Client: The target is a ubiquitin-like domain-containing protein from land plants (Embryophyta). The site mixes positively charged side chains with exposed hydrophobic ones, so how does a nanobody accommodate both?

The target sequence: MSMYIRVKRSKTTYFIQCEPTETILNVKEKLQNLTDQPATDQRLILVGTGEVLEDSKSLADQKVENDAVVALTLRKDDNEFEEVNIVRPNDYCQSVDGDGSKW

The starting nanobody: EVQLVESGGGLVQPGGSLRLSCAASGFTFSDYDMGWFRQAPGQEREFVAWILSSDGTTYYSDSAKGRFTISRDNAKNTVYLQMNSLKPEDTGVYFCAKEGYDEELGSYITSWGQGTQVTVSS

In silico complex, binder last:
């Protein structure tokens, strides 16, 4: 049964069609085509749980369900990935009580 | 309250065209990614098209590529799906979708409209 996931980094969302039996490495290879970043420079983190997804395991093995949101972080250097940074629509407006005006 | 109201469905002959509209209210439209899904009788709801709020980047299912075009008009709070070269396989209920985030659950959610019927038959 086919599925999709939404991979998010900063203001960008990549919408990935996939199969539950595909590995995380397969997903990273699809992201490589979209981002021009090699799979070895990608780290995927399941939003909600904070779990880092392992390359050799399938989406199903790691309980990644249809319509899941996954954070993408890129390698900064040999030993580090950037921190998760997903820009949500109301991040700068969350403290404003009002009718939906933007600043 | 998020409201999504689809329109533009109907009966059309194979090879024909339809333009679906989704009128959105209850949120700041320009801030949210939007999309279209469809559901044929006896089938699961399937992805058709998606459009980002950030830069307008679009994604299409394999069946929609080359025939369907998603667009958005932030001034009218409306998402469109232009469907060309329609086939009987395109028959189904078409749903507008909005990405959201539930702070209480700490997770992303999807809001759906009521759907509009598209029937392609001779």
């Amino acid at each position: 049964m086919s599925m999709y996931i939404r991979v998010k980094r900063s203001k960008t969302t990549y919408f990935i069609q996939c199969e539950p039996t595909e590995t995380i490495l397969n997903v990273k290879e699809k992201l490589q085509n979209l981002t021009d970043q090699p799979a070895t420079d990608q780290r995927l983190i399941l939003v909600g749980t904070g779990e880092v997804l392992e390359d050799s395991k399938s989406l199903a093995d790691q309980k990644v369900e249809n319509d899941a949101v996954v954070a993408l972080t890129l390698r900064k250097d040999d030993n580090e990935f950037e921190e998760v940074n997903i820009v949500r629509p109301n991040d700068y407006c969350q403290s404003v009580d009002g009718d939906g005006s933007k600043w | 309250e998020v409201q999504l109201v689809e329109s533009g469905g109907g009966l059309v002959q194979p090879g024909g065209s339809l333009r679906l509209s989704c009128a959105a209210s209850g949120f700041t439209f320009s801030d949210y990614d939007m999309g279209w899904f469809r559901q044929a009788p006896g089938q699961e709801r399937e992805f058709v098209a998606w459009i980002l709020s950030s830069d307008g980047t679009t994604y299409y299912s394999d069946s929609a590529k080359g025939r369907f075009t998603i667009s958005r008009d932030n001034a009218k709070n409306t998402v469109y799906l232009q469907m060309n070269s329609l086939k009987p396989e395109d028959t189904g209920v078409y749903f507008c979708a909005k990405e959201g985030y539930d702070e209480e659950l700490g997770s992303y959610i999807t809001s759906w409209g009521q759907g509009t019927q598209v029937t392609v038959s001779s």

Consultant: With each chain numbered sequentially, the target's strands present Arg6 and Lys8 alongside Phe15 and Val69, while its loops supply Val47, Asp67 and Arg88. The binder starts with Glu99 paired to Arg6 and Lys8, Trp50 against Phe15, and Tyr108 against the valines. All effects on binding here, like the structures, are computed predictions rather than laboratory measurements.

Client: What is the net effect of the first step, W50F?

Consultant: A net loss in predicted binding. Trp50, in the binder's CDR2, rests against target Phe15, and with phenylalanine the binder cannot be placed reliably. The smaller ring, which has no polar group, may fit this surface less well.

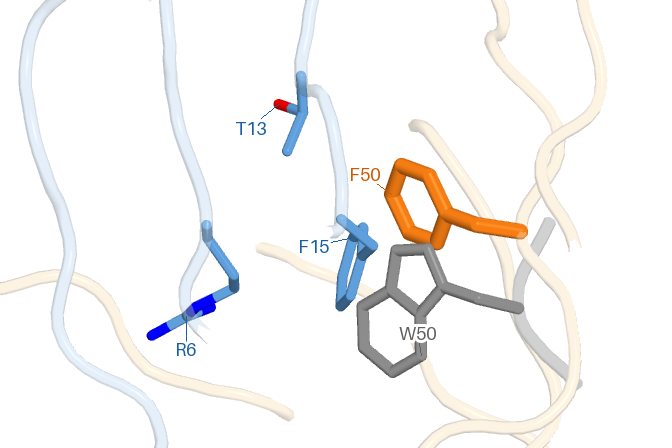
W50F near target Arg6, Thr13 and Phe15, with the old side chain gray, the new one orange and target residues blue. Here and below, any dashes link polar atoms that lie close in one sampled model; the text follows the consensus of the predictions, so the two can differ.

Client: Is Y108K a gain, a loss or neutral?

Consultant: A predicted loss. In CDR3, Tyr108 lies against target Lys8, Val47 and Val69, whereas the lysine variant has no dependable bound structure. It probably sacrifices hydrophobic cover while bringing positive charge toward Lys8.

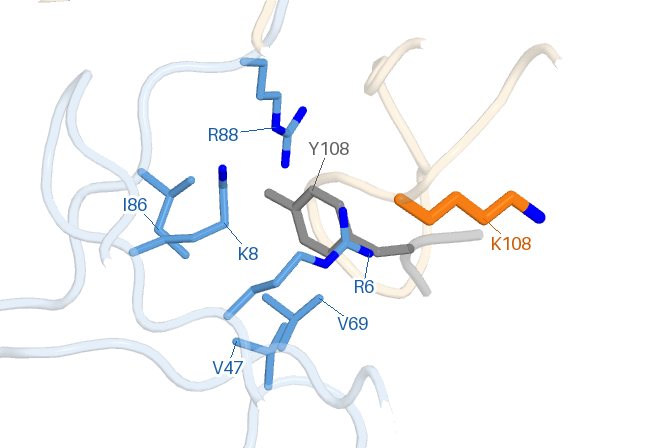
Y108K with target Lys8, Val47, Val69 and Arg88.

Client: What do you predict S54W does to target engagement?

Consultant: Probably nothing. Serine and tryptophan at this CDR2 position both touch target Lys11, and the larger side chain finds no further partner. Ser54 stays.

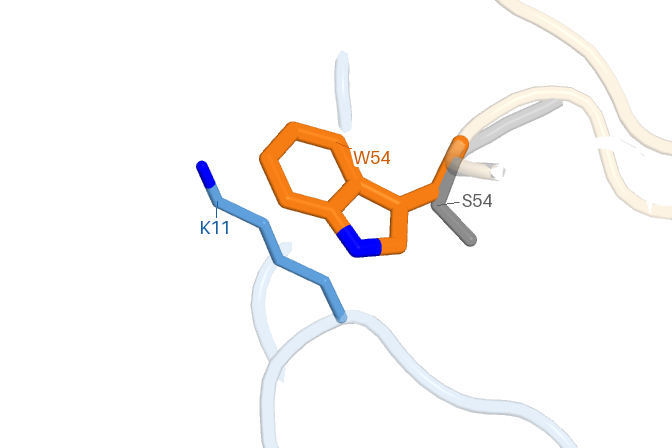
S54W beside target Lys11.

Client: Would you keep S107D or drop it?

Consultant: Keep it; predicted binding improves. Ser107 in CDR3 has no consistent contact, while aspartate settles against Gly48 in a target loop. Its negative charge may also suit this basic site, although no salt bridge appears. This becomes the best design so far.

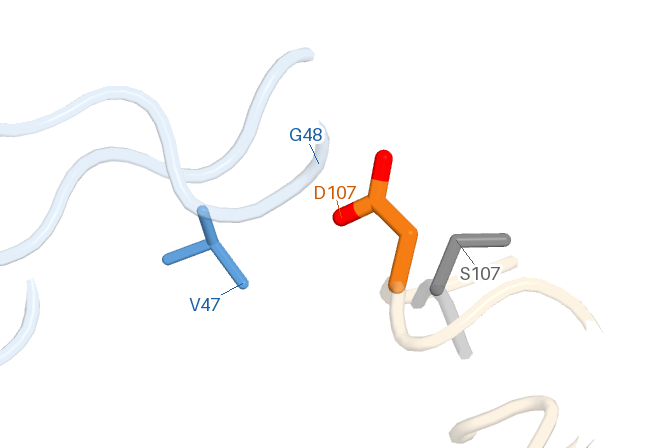
S107D beside target Val47 and Gly48.

Client: If we swap in W50M, does the binder hold on any differently?

Consultant: Yes, it is predicted to lose much of its hold. Binder Trp50 now contacts target Arg6 as well as Phe15, and methionine leaves the docking uncertain. A flexible chain probably cannot replace a flat ring against those groups.

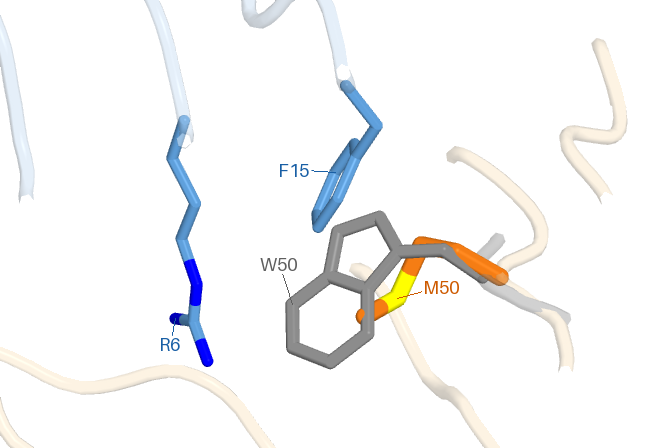
W50M with target Arg6 and Phe15.

Client: What is the net effect of E99D?

Consultant: A large predicted loss. Aspartate keeps this CDR3 position's salt bridges to target Arg6 and Lys8 and adds a hydrogen bond to Thr13, but loses glutamate's packing against Arg6. The binder shifts, separating its Asp31, Asp33 and Phe47 from target Pro89, Lys8 and Tyr4, respectively. Reaching the same charges with a shorter side chain seems to cost contacts elsewhere.

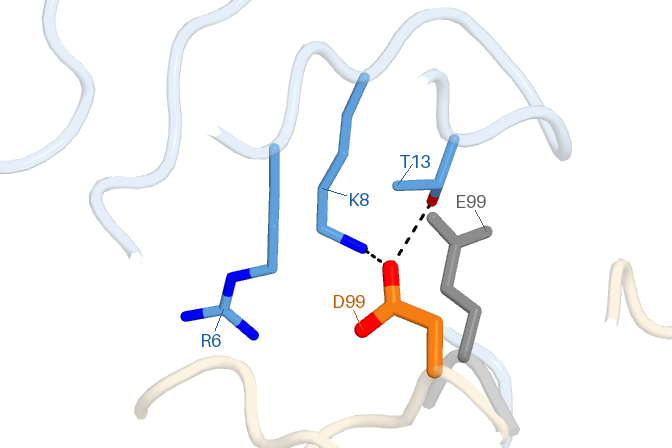
E99D with target Arg6, Lys8 and Thr13, the old binder laid onto the new pose.

Client: How would you label W50M/Y108M: gain, loss or neutral?

Consultant: A large loss in modelled binding, with no trustworthy placement. The binder gives up one ring against target Arg6 and Phe15, and another against Lys8, Val47, Val69 and Arg88. W50M is already very damaging alone, so the share due to Y108M is unknown.

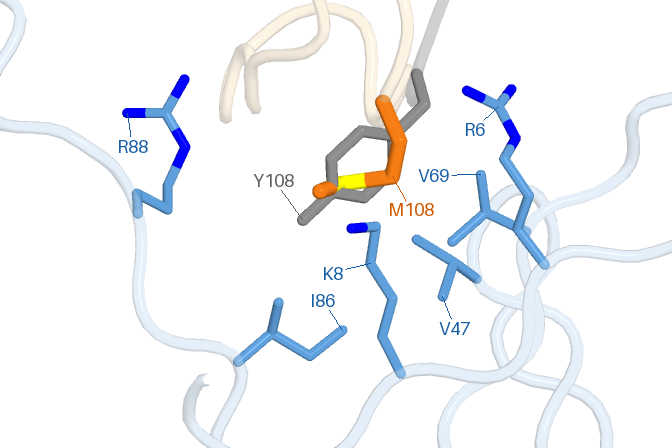
Y108M with target Lys8, Val47, Val69 and Arg88.

Client: What consequence do you expect from S54T/Y101Q?

Consultant: Probably much weaker engagement, and the bound arrangement becomes uncertain. Binder Ser54 only grazes target Lys11, while Tyr101 in CDR3 lies against target Arg88. Aromatic rings pair well with arginine's flat charged group, so losing one is a plausible cause, but neither mutation is tested alone.

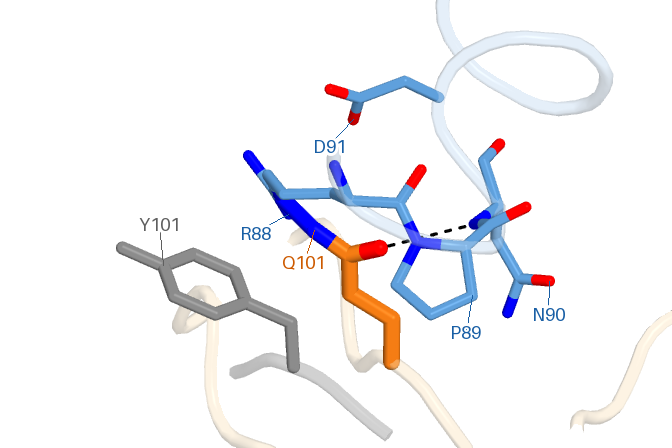
Y101Q near target Arg88, Pro89, Asn90 and Asp91.

Client: Should we keep or drop D31W?

Consultant: Either way; predicted binding hardly shifts. Asp31 in CDR1 touches target Pro89, and tryptophan reaches Asn90 as well. Covering more of this loop brings no evident benefit, so Asp31 stays.

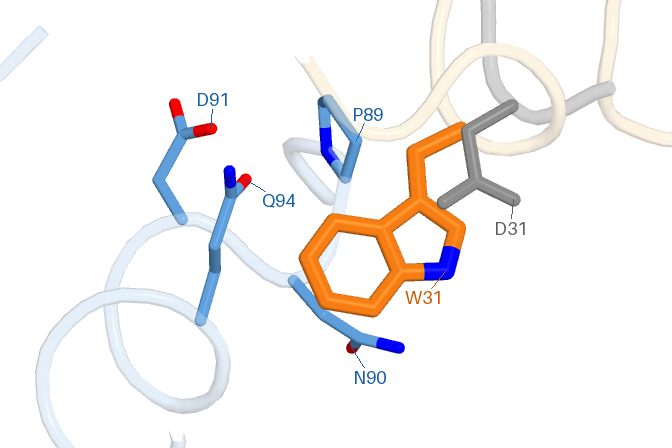
D31W near target Pro89, Asn90, Asp91 and Gln94.

Client: With Y101W swapped in, does the hold change?

Consultant: Not really, according to the prediction. Tryptophan keeps the contact with target Arg88 and adds Val47, but binder Glu103 loses its salt bridge to Arg88. The two effects may cancel, and Tyr101 stays.

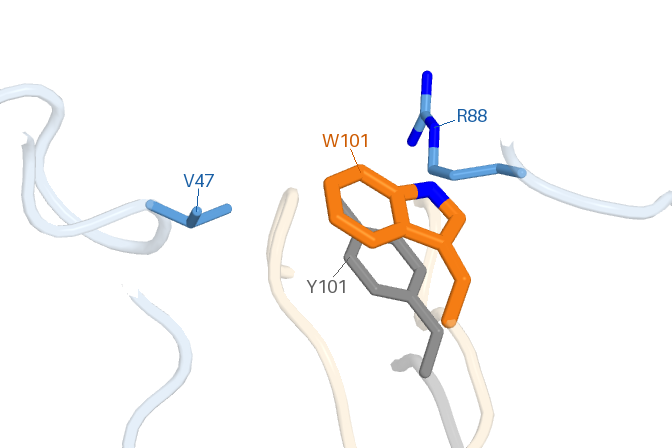
Y101W with target Val47 and Arg88.

Client: What is the net result of W50F/Y108E?

Consultant: A large net loss in predicted binding, with no reliable complex. W50F, unfavorable earlier, shrinks the ring facing target Arg6 and Phe15. Glutamate at binder position 108 might complement target Lys8 and Arg88, but would probably cover Val47 and Val69 poorly. Its own effect is not isolated.

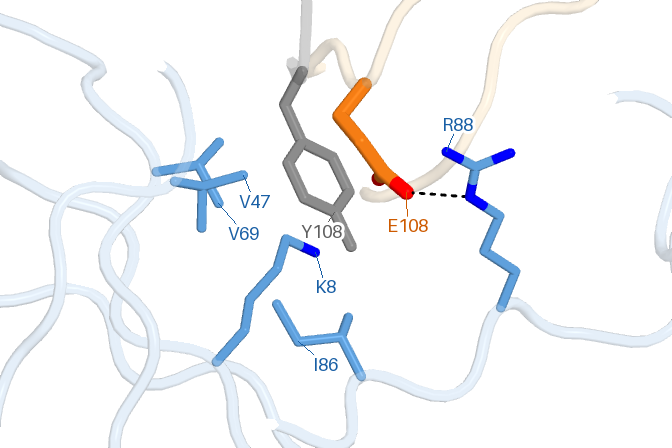
Y108E with target Lys8, Val47, Val69 and Arg88.

Client: Gain, loss or neutral for S54D?

Consultant: Neutral, as computed. Binder Ser54 only brushes target Lys11, and aspartate brushes Lys11 and Thr12 without forming a salt bridge. A nearby opposite charge is apparently not enough, so serine remains.

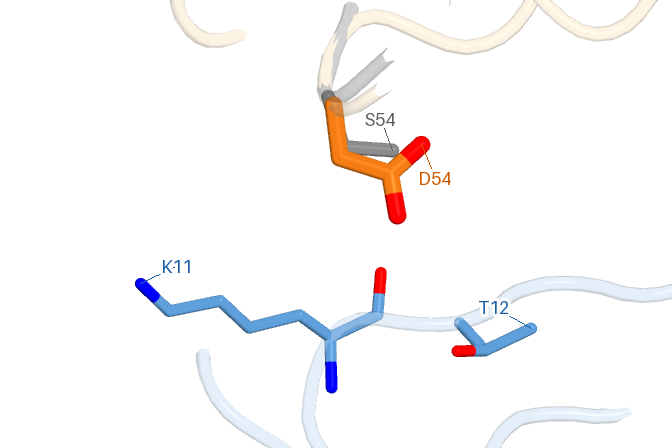
S54D beside target Lys11 and Thr12.

Client: What would D107Y do to engagement?

Consultant: Probably weaken it. Tyrosine gives up aspartate's contact with target Gly48 and finds no lasting replacement. Elsewhere, binder Thr28 gains a hydrogen bond to target Asp91, but binder Asp33 loses its salt bridge to Lys8. A small acid seems to suit position 107 better than either serine or a bulky ring.

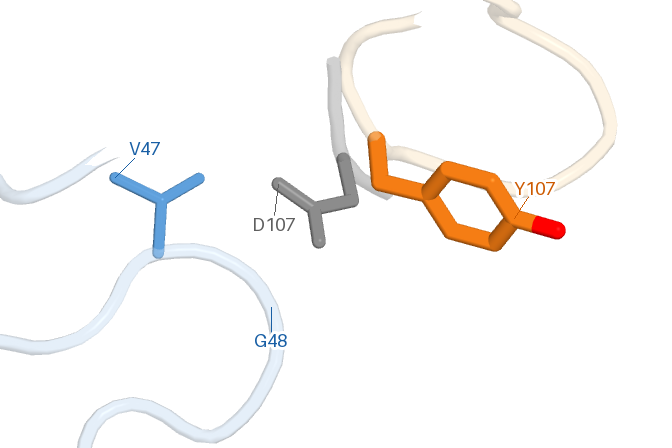
D107Y beside target Val47 and Gly48.

Client: Is Y59L one to keep or drop?

Consultant: Drop it; predicted binding suffers. Tyr59 in CDR2 hydrogen-bonds to the backbone of target Thr13 and lies against Tyr14 and Phe15. Leucine, lacking the ring and hydroxyl, touches Tyr14 and Leu34. The binder moves and gains other hydrogen bonds to the target backbone, but these apparently fail to offset lost contacts, including the salt bridge from its Asp33 to target Lys8.

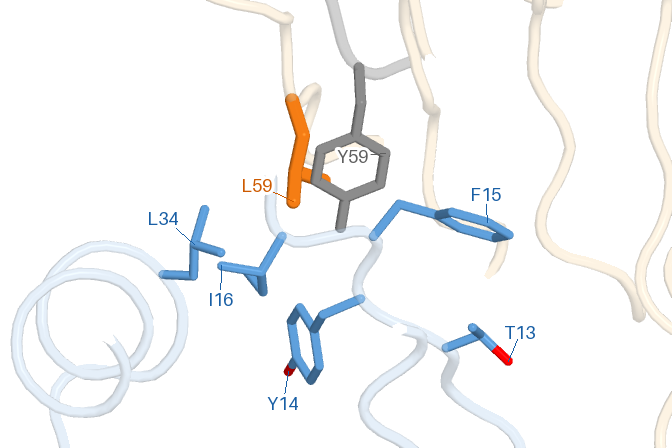
Y59L with target Thr13, Tyr14, Phe15 and Leu34.

Client: If we swap in W50Y/T110R, does the binder hold on differently?

Consultant: Yes, it is predicted to hold on better. In CDR3, Thr110 hydrogen-bonds to target Arg6 and Asp67; arginine instead forms a salt bridge with Asp67, despite sitting near Arg6's like charge. Binder Tyr50 keeps the contact with target Phe15 but not Arg6. The binder shifts, its Asp33 loses the Lys8 bridge, and its Tyr59 lets go of Thr13 and Tyr14. The new charge pair may outweigh those losses, but neither mutation can take sole credit. Both join the best design so far.

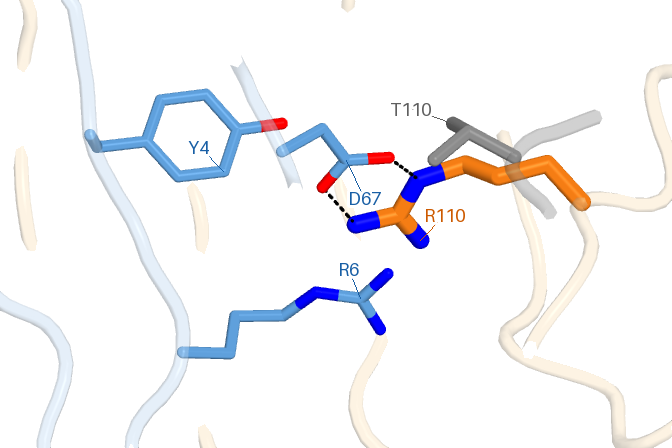
T110R with target Tyr4, Arg6 and Asp67.

Client: What is the net effect of Y108W on that design?

Consultant: A large predicted loss. Tryptophan still meets target Lys8, Val69 and Arg88, but exchanges Val47 for Ile86. That modest change does not readily explain so large a drop, though the spot may be sensitive to ring shape or need tyrosine's hydroxyl.

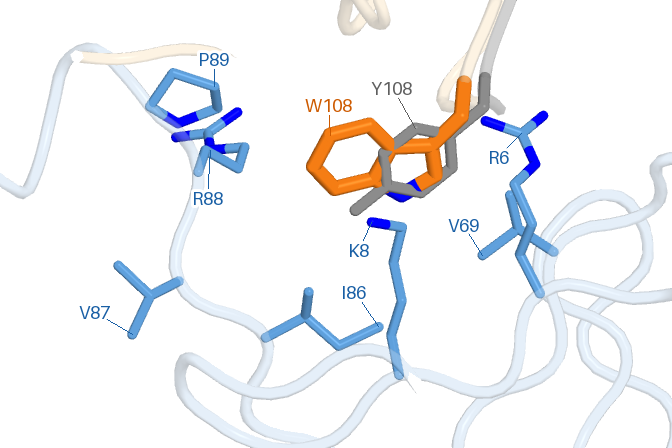
Y108W with target Lys8, Val69, Ile86 and Arg88.

Client: Would you call D33E a gain, a loss or neutral?

Consultant: A predicted gain. Asp33 in CDR1 now only skims target Lys8 and Thr13. Glutamate, one carbon longer, forms salt bridges with Arg6 and Lys8 and sits against Thr13 with a hydrogen bond. As the binder readjusts, its Tyr50 also contacts and hydrogen-bonds to target Arg6. The extra reach probably makes the difference, and this mutation is carried forward.

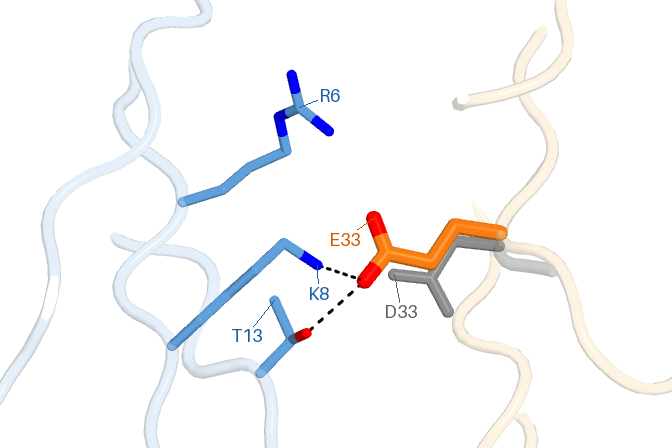
D33E with target Arg6, Lys8 and Thr13.

Client: What is your prediction for Y32N/E99D?

Consultant: Probably much weaker engagement. Tyr32 in CDR1 lies against target Pro89 and Asp91, whereas asparagine scarcely reaches Pro89. Binder Asp99 keeps both salt bridges but again loses the packing against target Arg6, and the shifted binder's Asp31 leaves Pro89. E99D alone is very costly in the earlier step, so the effect of Y32N remains unclear.

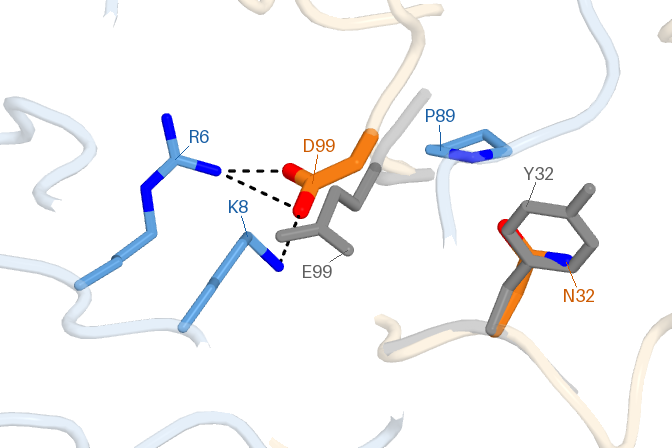
Y32N/E99D with target Arg6, Lys8 and Pro89, the old binder laid onto the new pose.

Client: Would you keep or drop Y50W/R110T?

Consultant: Drop it; modelled binding suffers. Restoring these starting residues recovers some contacts, including the hydrogen bond from binder Tyr59 to the backbone of target Thr13. However, Thr110 offers hydrogen bonds in place of the salt bridge to target Asp67, Trp50 lacks tyrosine's contacts with target Arg6, and binder Glu33 loses its bridge to Arg6. This supports Tyr50 and Arg110 as a pair without separating their contributions.

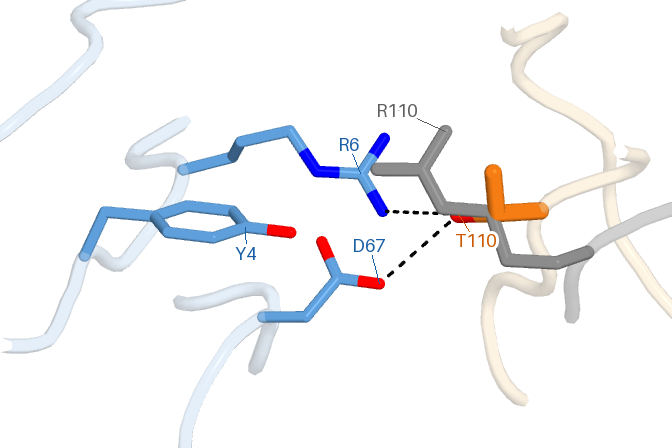
R110T with target Tyr4, Arg6 and Asp67.

Client: Which design is best overall?

Consultant: The one carrying D33E/W50Y/S107D/T110R. It is predicted to bind far better than the start, with a confidently modelled interface.

Its sequence: EVQLVESGGGLVQPGGSLRLSCAASGFTFSDYEMGWFRQAPGQEREFVAYILSSDGTTYYSDSAKGRFTISRDNAKNTVYLQMNSLKPEDTGVYFCAKEGYDEELGDYIRSWGQGTQVTVSS

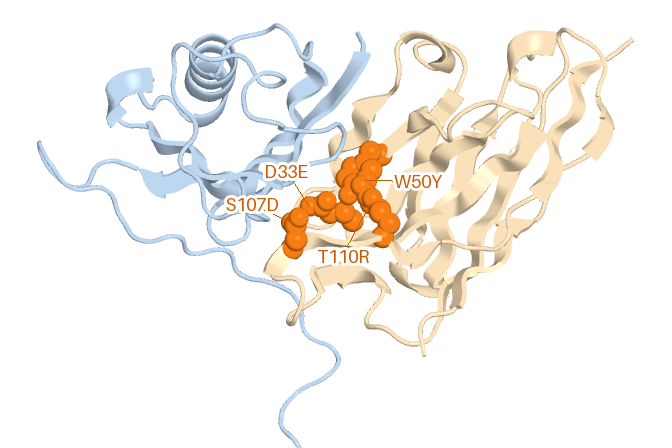
The final complex, with the target pale blue, the binder pale orange and the side chains changed by D33E/W50Y/S107D/T110R as orange spheres.

Client: So what does this target want from a binder?

Consultant: The predictions favor acids long enough to reach target Arg6 and Lys8, namely glutamates at binder positions 33 and 99. Around them they favor tyrosines: binder Tyr108 over target Lys8, Val47, Val69 and Arg88, and binder Tyr50 and Tyr59 against target Phe15. Tyr50 is supported only together with binder Arg110, which pairs with target Asp67. Aspartate at binder position 107 suits target Gly48, and either tyrosine or tryptophan at 101 suits target Arg88.

They argue against shortening those glutamates, replacing Tyr108 even with a larger ring, or giving the binder phenylalanine or methionine at 50, leucine at 59 or tyrosine at 107. Extra bulk at binder positions 31 and 54, or a negative charge at 54, brings no predicted gain.